# Nanobody variants against a Jeotgalibacillus DUF1033 family protein

The starting design was a nanobody (VHH) modelled against a DUF1033 family protein from Jeotgalibacillus, which it met with all three CDRs and part of its framework.

Target sequence: MWRIVQLKSDAEPWWFLDGWESDIVKEWTFETKKDSFTFYKELMEEQLLKYEKVRVKRGTQSAFWNADEFFFCDDCDEDLQVYHGFILFQQQMPFTKNHMTDDEKRFFDSIFTQQKEA

Starting design: EVQLVESGGGVVQPGGSLRLSCAASGFTLGRHTMYWYRQAAGIERELIASISSDGHERYVKSVKGRFTISRDNSENTMYLQMNSLRAEDTGLYYCAKRRSPEELPNVPFYEELYYWGQGTLVTVSS

Modelled complex:
Amino acid sequence: MWRIVQLKSDAEPWWFLDGWESDIVKEWTFETKKDSFTFYKELMEEQLLKYEKVRVKRGTQSAFWNADEFFFCDDCDEDLQVYHGFILFQQQMPFTKNHMTDDEKRFFDSIFTQQKEA
Amino acid sequence: EVQLVESGGGVVQPGGSLRLSCAASGFTLGRHTMYWYRQAAGIERELIASISSDGHERYVKSVKGRFTISRDNSENTMYLQMNSLRAEDTGLYYCAKRRSPEELPNVPFYEELYYWGQGTLVTVSS
Repeated sequence: MWRIVQLKSDAEPWWFLDGWESDIVKEWTFETKKDSFTFYKELMEEQLLKYEKVRVKRGTQSAFWNADEFFFCDDCDEDLQVYHGFILFQQQMPFTKNHMTDDEKRFFDSIFTQQKEA
Repeated sequence: EVQLVESGGGVVQPGGSLRLSCAASGFTLGRHTMYWYRQAAGIERELIASISSDGHERYVKSVKGRFTISRDNSENTMYLQMNSLRAEDTGLYYCAKRRSPEELPNVPFYEELYYWGQGTLVTVSS
């Protein structure tokens, strides 16, 4: 079983801070690798049109944000950055570059070609 | 002027303990989310723990149960208690505070999102 989760959080998805599951706002499941990869690519392309900033770790763990979107904090001196995070799972494990063939690495890297800036 | 000064690093054997301190000035530490990061040689800085303004602690899996983040608001100081240390915990440890949006350039690099201390070195070796 393949699964994509979307998070809305003050932390990027690749940290997996304890309690991170409570930040999941949407998920999709797929029986096949092919369907999950196709959907992930289309989902990321949609996010690249909506958000000005992106960072990706391990090939498949992405964070998208706009500098002007914050969580408001009533009891503190800061507003917190909203990150829209995405994780691809194979069963219960994150699917990352370590699990990919060379062709799969090229597939996922090609999604984020506009991330060539630091 | 925001300043963060880490201390308490040193050399320790596996299984040992250290307590790191982060002295803050120029802001009220307890009114911000505060972070501990670490950096091993040749690797990007990695987040290991945070404490929110209301005191909620969060940890990455590799340190959960071994490290404890805390603060003393009367001293404007944050701490990291590190127990059951392992060789892979070796690195330079930084405390960090997020910059406000007004302080950022139009297109900031990731590290420019935070104020950092100078770091304190932790070496775990047998």

Numbering is sequential along each chain and follows no antibody scheme. CDR1 lay against the target's acidic loop at Cys76, Asp77 and Glu78. CDR2 and the framework covered target Trp15, Leu17 and Asp18, while CDR3 reached target Glu12, Arg55 and Tyr83.

All structures and binding outcomes here were computed, not measured. Each variant was made from the incumbent, the best design so far, and compared with it.

## The acidic loop and its flanking strands

The p.Thr33Met mutation replaced a CDR1 threonine that hydrogen-bonded to target Glu78. In predicted binding, this variant outperformed the starting design, and it became the incumbent. Met33 gave up those bonds and rested against target Leu80, while binder His32 gained a hydrogen bond to Glu78. The longer, nonpolar side chain may have suited the leucine.

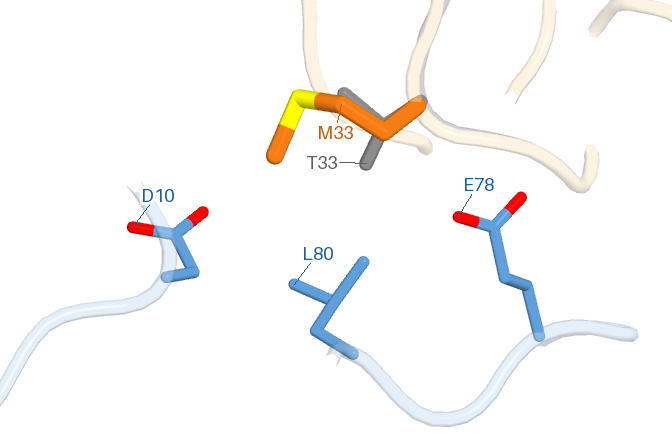
Close-up of p.Thr33Met, with the old side chain gray, the new one orange, and target Asp10, Glu78 and Leu80 blue. In every panel, a dashed line is a polar contact in that particular model; the description keeps to bonds found in a majority of the models.

In p.Glu57Leu/p.Pro101Arg/p.Pro105Glu, the original Glu57 had grazed target Asp18, Pro101 had leaned on target Phe70, and Pro105 had no steady partner. With these mutations, the binder was predicted to grip more tightly, and all three were kept. Arg101 stayed on Phe70 and formed a salt bridge with target Asp79, and binder Glu111 paired with target Arg55. Contacts at the other two positions were unchanged. The new charge pairs plausibly helped, though this variant isolated no single mutation.

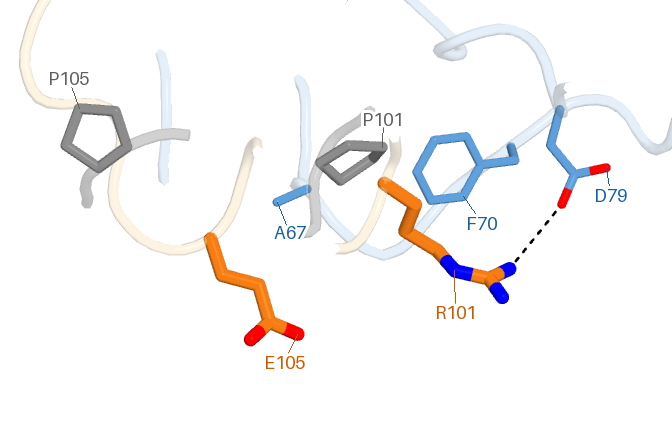
The p.Pro101Arg/p.Pro105Glu mutations with target Ala67, Phe70 and Asp79.

The p.Met33Thr reversion removed the methionine lying against target Leu80. Following it, the binder was predicted to bind about as strongly as before, so the incumbent kept Met33. Thr33 recovered its hydrogen bonds to target Glu78, and binder His32 lost its own. In this background, the polar and nonpolar arrangements seemed interchangeable.

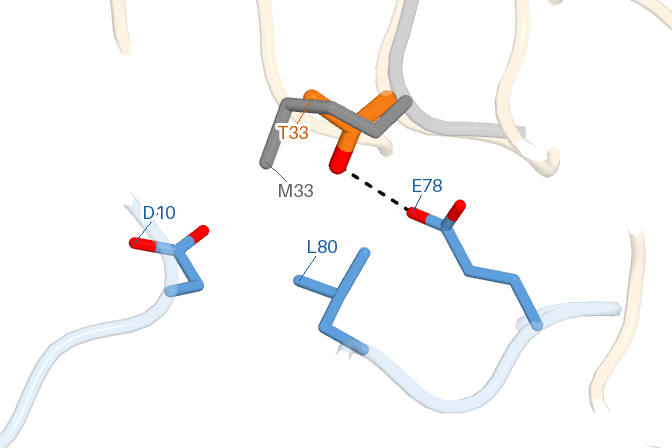
The p.Met33Thr mutation with target Asp10, Glu78 and Leu80.

The p.Ser53Val mutation changed a CDR2 serine that only brushed target Cys73 and Cys76. The variant's modelled binding fell below the incumbent's. Val53 pressed against target Asp75 and Cys76, but binder Arg31 lost its Cys76 contact, suggesting that the branched side chain crowded a neighbour.

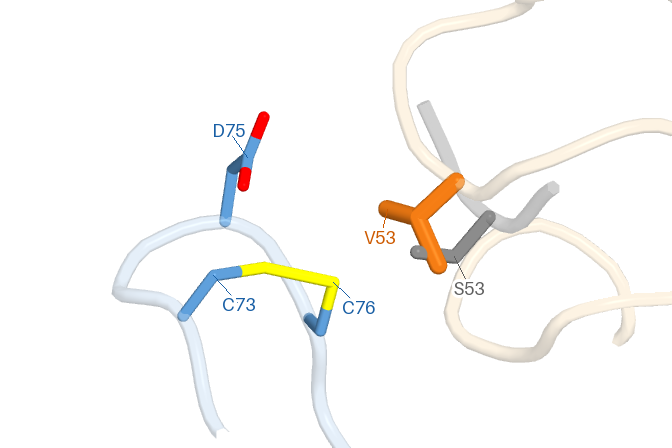
The p.Ser53Val mutation with target Cys73, Asp75 and Cys76.

## The Trp65 face and the loop contacts

In p.Arg31Asp/p.Tyr110His, the original Arg31 had lain along target Cys76 and Asp77, holding the latter by a salt bridge and a backbone hydrogen bond. Tyr110 had hydrogen-bonded to target Glu12 and covered target Arg55 and Trp65. Once both were replaced, the predicted grip was far looser. Asp31 faced the like-charged Asp77, His110 had no steady contact, and binder Glu44 and Glu111 lost their salt bridges to Arg55. Repulsion and lost packing probably both contributed.

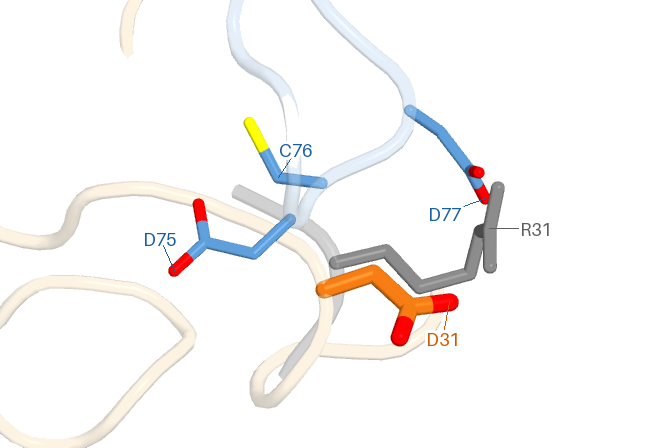
The p.Arg31Asp mutation with target Asp75, Cys76 and Asp77.

The CDR3 pair p.Glu105Lys/p.Leu113Tyr replaced a glutamate with no steady partner and a leucine that skimmed target Trp65 and Tyr83. Afterwards, the binder was predicted to bind more strongly, and both mutations were carried forward. Tyr113 packed against Trp65 and hydrogen-bonded to it, Lys105 stayed free, and binder His32 let go of target Glu78. The aromatic contact was the visible gain, although the charge reversal might also have suited this acidic target.

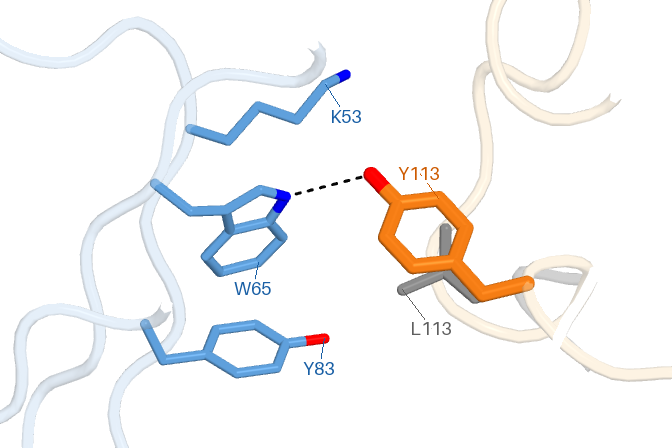
The p.Leu113Tyr mutation with target Lys53, Trp65 and Tyr83.

The p.Ser53Lys mutation replaced a serine that now sat against target Cys76. In computed binding, the variant underperformed the incumbent. Binder Lys53 reached target Asp77, but binder Arg31 and His32 lost packing against that loop. As with valine, extra bulk appeared to displace CDR1 contacts, even with a complementary charge.

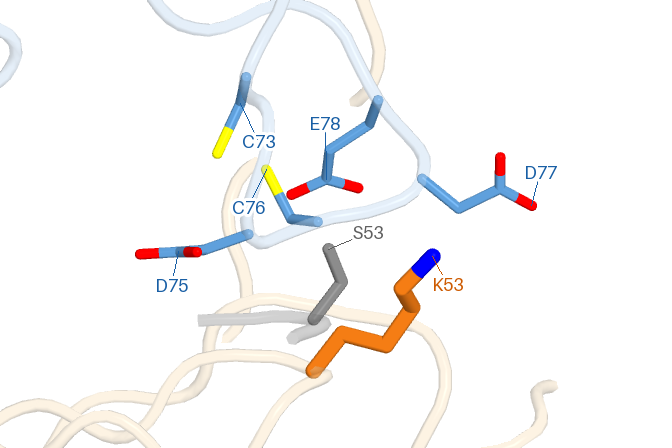
The p.Ser53Lys mutation with target Cys73, Cys76 and Asp77.

Before p.His32Thr/p.Tyr35Trp/p.Arg98Phe, His32 rested on target Asp77, Tyr35 grazed target Leu80, and Arg98 lay on target Gln81 and hydrogen-bonded to target Tyr83. With all three made, the binder was expected to grip more loosely. Trp35 reached target Ala11 and Phe98 stayed on Gln81, but the Tyr83 bond disappeared and Thr32 only brushed target Glu78. These losses apparently outweighed new polar contacts from binder Arg31 and Lys97 to the acidic loop.

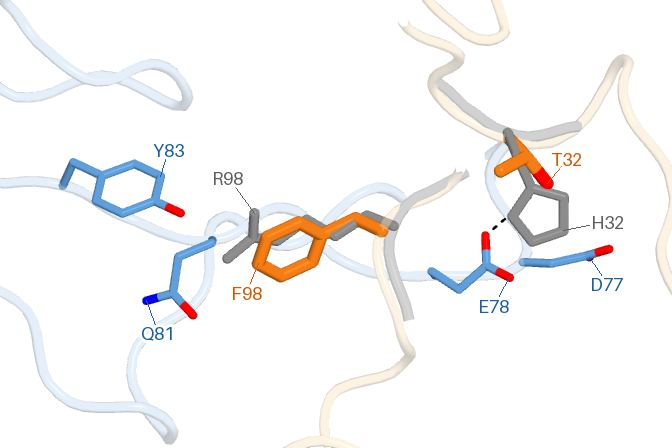
The p.His32Thr/p.Arg98Phe mutations with target Asp77, Glu78, Gln81 and Tyr83.

The p.Arg101Pro reversion removed an arginine that lay across target Phe70 and Phe72 and paired with target Asp79. Following it, predicted binding was far weaker. Pro101 touched Phe70 and Asp79 but offered no charge and missed Phe72. This single mutation showed that Arg101 mattered, probably for both its reach and its charge.

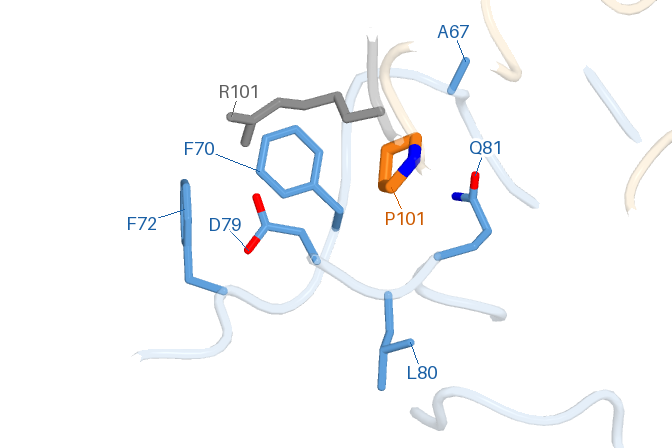
The p.Arg101Pro mutation with target Phe70, Phe72 and Asp79.

## Contacts at Asp18 and Asp77 of the target

The p.Tyr59Lys mutation altered a CDR2 residue joined to target Asp18 through backbone hydrogen bonds. The variant's predicted binding trailed the incumbent's. Those bonds survived, binder Arg58 gained a salt bridge to target Asp23, and binder Ser53 left target Cys76. The contacts did not clearly explain the decline.

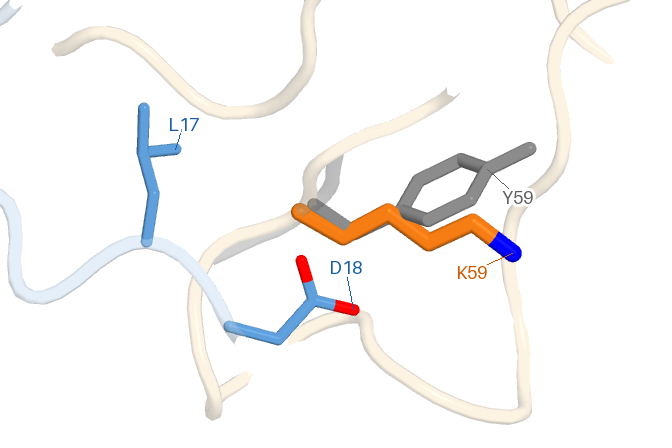
The p.Tyr59Lys mutation with target Leu17 and Asp18.

The p.Arg31Asn/p.Arg101Val/p.Tyr113Met variant replaced the arginines paired with target Asp77 and Asp79, and the tyrosine bonded to target Trp65. Once these were changed, the modelled grip was far looser. Asn31 hydrogen-bonded to Asp77, Val101 touched target Phe70, and Met113 lay on Trp65. The salt bridges and the tyrosine's hydrogen bond were gone, and the remaining contacts seemed a poor substitute.

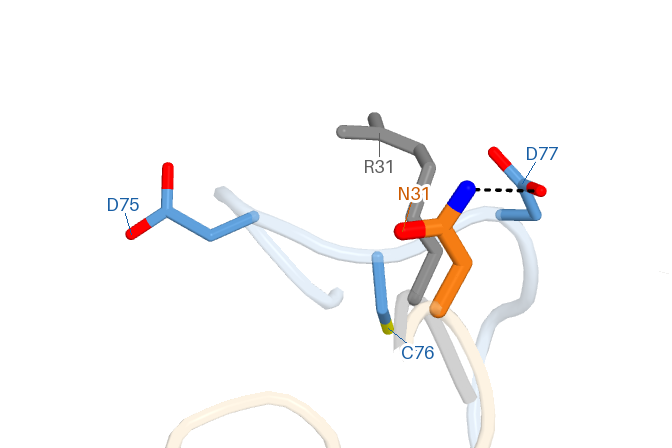
The p.Arg31Asn mutation with target Asp75, Cys76 and Asp77.

In p.Arg31Gly/p.Tyr59His/p.Tyr110His, the old residues had bonded to target Asp77, Asp18 and Glu12, respectively. Following these mutations, the binder was predicted to bind far more weakly. Gly31 and His59 kept only backbone-to-backbone bonding, whereas His110 hydrogen-bonded to target Glu12 and Arg55 and still met target Trp65. Loss of the arginine side chain was a plausible cause, but it was not isolated.

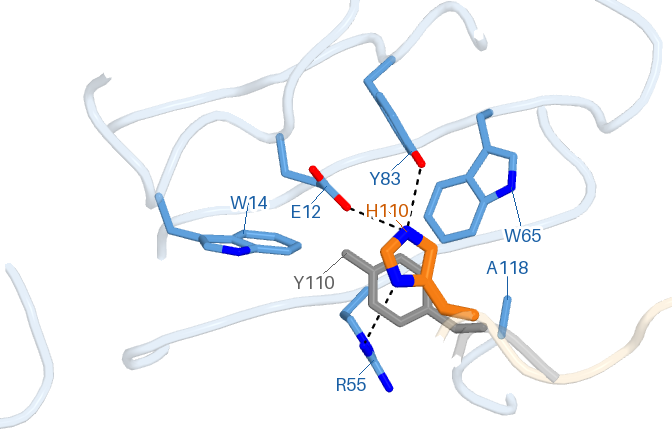
The p.Tyr110His mutation with target Glu12, Arg55 and Trp65.

The p.Arg31Lys/p.Tyr59Lys/p.Glu111Trp variant changed the partners of target Asp77, Asp18 and Arg55, respectively. It underperformed the incumbent in computed binding. Lys31 and Lys59 preserved the backbone bonds, but Lys31 formed no salt bridge despite its charge, and Trp111 only skimmed Arg55. The lost charge pairs may have hurt, although p.Tyr59Lys had already been unfavorable alone.

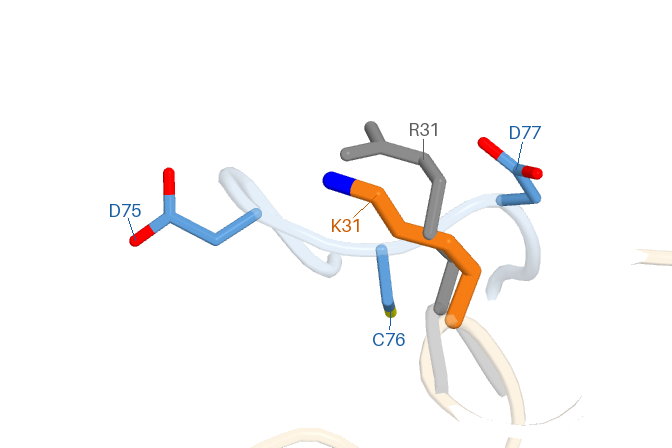
The p.Arg31Lys mutation with target Asp75, Cys76 and Asp77.

## The CDR3 and CDR2 surfaces

Before p.Pro108Gln/p.Tyr110Arg, Pro108 grazed target Lys53, and Tyr110 sat among target Glu12, Arg55 and Trp65. With both mutations made, the binder was predicted to hold on more loosely. Gln108 brushed target Ala118, Arg110 lay against Ala118 and Arg55, and binder Glu111 lost its salt bridge. Placing a positive charge beside the target's arginine was probably costly.

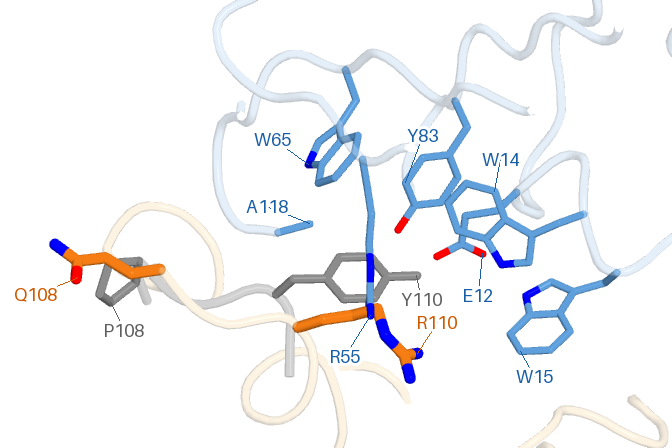
The p.Pro108Gln/p.Tyr110Arg mutations with target Glu12, Arg55, Trp65 and Ala118.

In p.Tyr35Phe/p.Arg58Pro/p.Tyr59Phe, the original Tyr35 had skimmed target Leu80, Arg58 had paired with target Asp10 and touched target Leu17, and Tyr59 had bonded to target Asp18. Afterwards, predicted binding was far weaker. The binder could not be placed reliably, so its contacts were unknown. Proline, which lacks both a charge and a backbone amide hydrogen, may have disrupted CDR2.

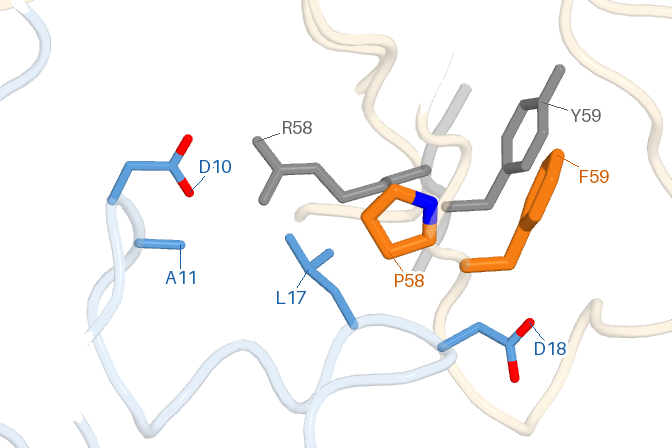
The p.Arg58Pro/p.Tyr59Phe mutations with target Asp10, Leu17 and Asp18.

The p.Ser53Asp/p.Tyr110Asp/p.Tyr113Val variant replaced the serine on target Cys76 and both tyrosines on target Trp65. Its modelled binding fell far below the incumbent's. No dependable arrangement emerged. Removing aromatic rings while adding negative charges near target Glu12 and the acidic loop was a possible explanation.

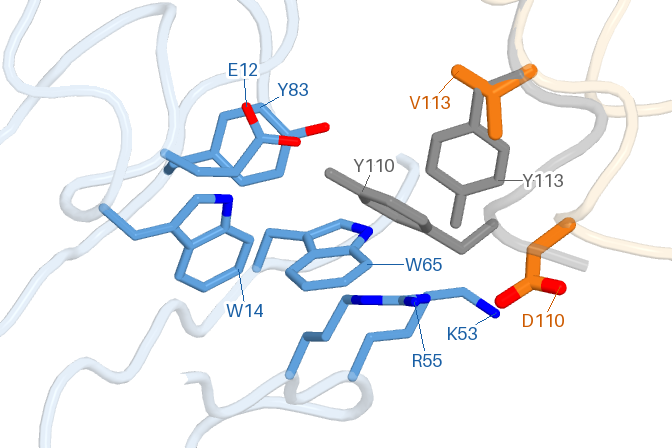
The p.Tyr110Asp/p.Tyr113Val mutations laid onto the earlier design's pose, with target Glu12, Arg55 and Trp65.

The p.Ser53Arg/p.Tyr110Gly/p.Tyr113His variant changed the same partners of target Cys76 and Trp65. With these in place, the expected grip was far looser. The binder's position was again uncertain. Bulk at binder position 53 and loss of the Tyr110 ring could each have contributed.

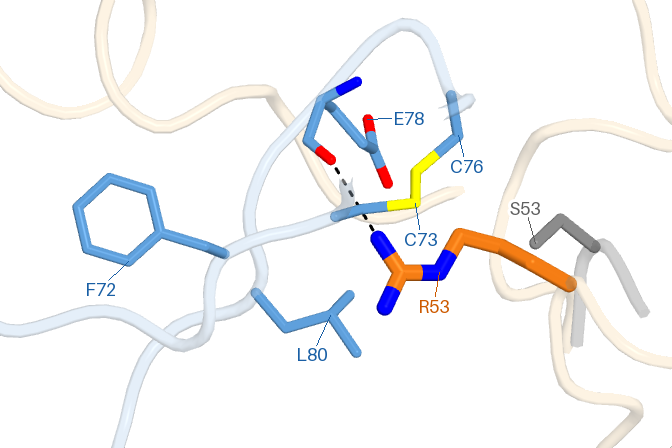
The p.Ser53Arg mutation with target Cys73, Cys76 and Glu78.

Before p.Met33Thr/p.Arg98Pro/p.Leu104Thr, Met33 contacted target Glu78 and Leu80, Arg98 met target Gln81 and Tyr83, and Leu104 rested on target Phe70. Following the mutations, the binder was predicted to bind more weakly. Thr33 kept both partners, Pro98 touched Leu80 instead of the arginine's partners, and Thr104 scarcely reached Phe70. Since p.Met33Thr had earlier been neutral, the CDR3 mutations were the likelier cause.

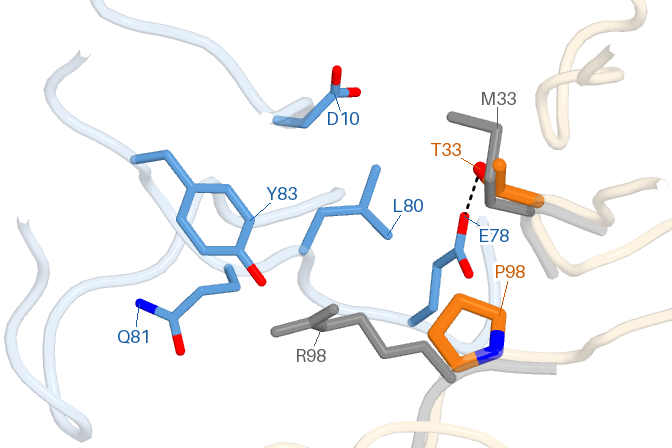
The p.Met33Thr/p.Arg98Pro mutations with target Glu78, Leu80, Gln81 and Tyr83.

## The whole interface

The best design differed from the start by p.Thr33Met/p.Glu57Leu/p.Pro101Arg/p.Pro105Lys/p.Leu113Tyr. Its predicted binding was far better than the starting design's, and its interface was modelled with confidence.

Final design: EVQLVESGGGVVQPGGSLRLSCAASGFTLGRHMMYWYRQAAGIERELIASISSDGHLRYVKSVKGRFTISRDNSENTMYLQMNSLRAEDTGLYYCAKRRSREELKNVPFYEEYYYWGQGTLVTVSS

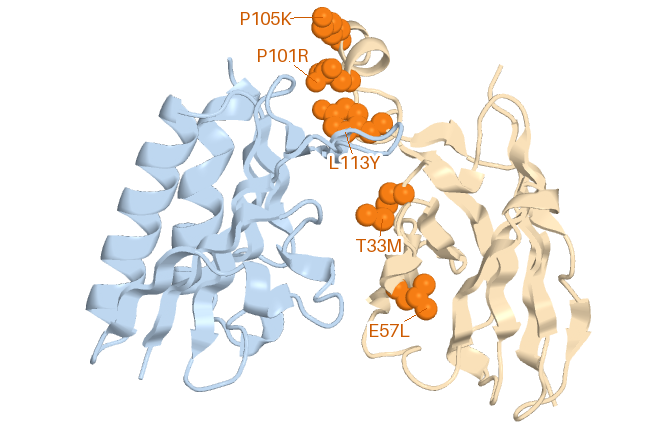
The final complex, with the target pale blue, the binder pale orange, and side chains that differ from the start as orange spheres.

The predictions favored a binder that met the target's acidic residues with long, positive side chains. The clearest case was Arg101, spanning target Phe70, Phe72 and Asp79. Arg31 on target Asp77 was supported only by combined mutations, as were Tyr110 and Tyr113 around target Trp65, Glu111 opposite target Arg55, Arg58 opposite target Asp10, and Arg98 beside target Tyr83.

They also favored a small serine at binder position 53 and tyrosine at 59, while 33 accepted methionine or threonine. Leu57 and Lys105 were carried along without a demonstrated role, and the framework contacts on target Trp15 went untested. The predictions argued against bulk at 53, proline in place of the contacting arginines, loss of the CDR3 tyrosines, and like charges beside target Asp77 or Arg55.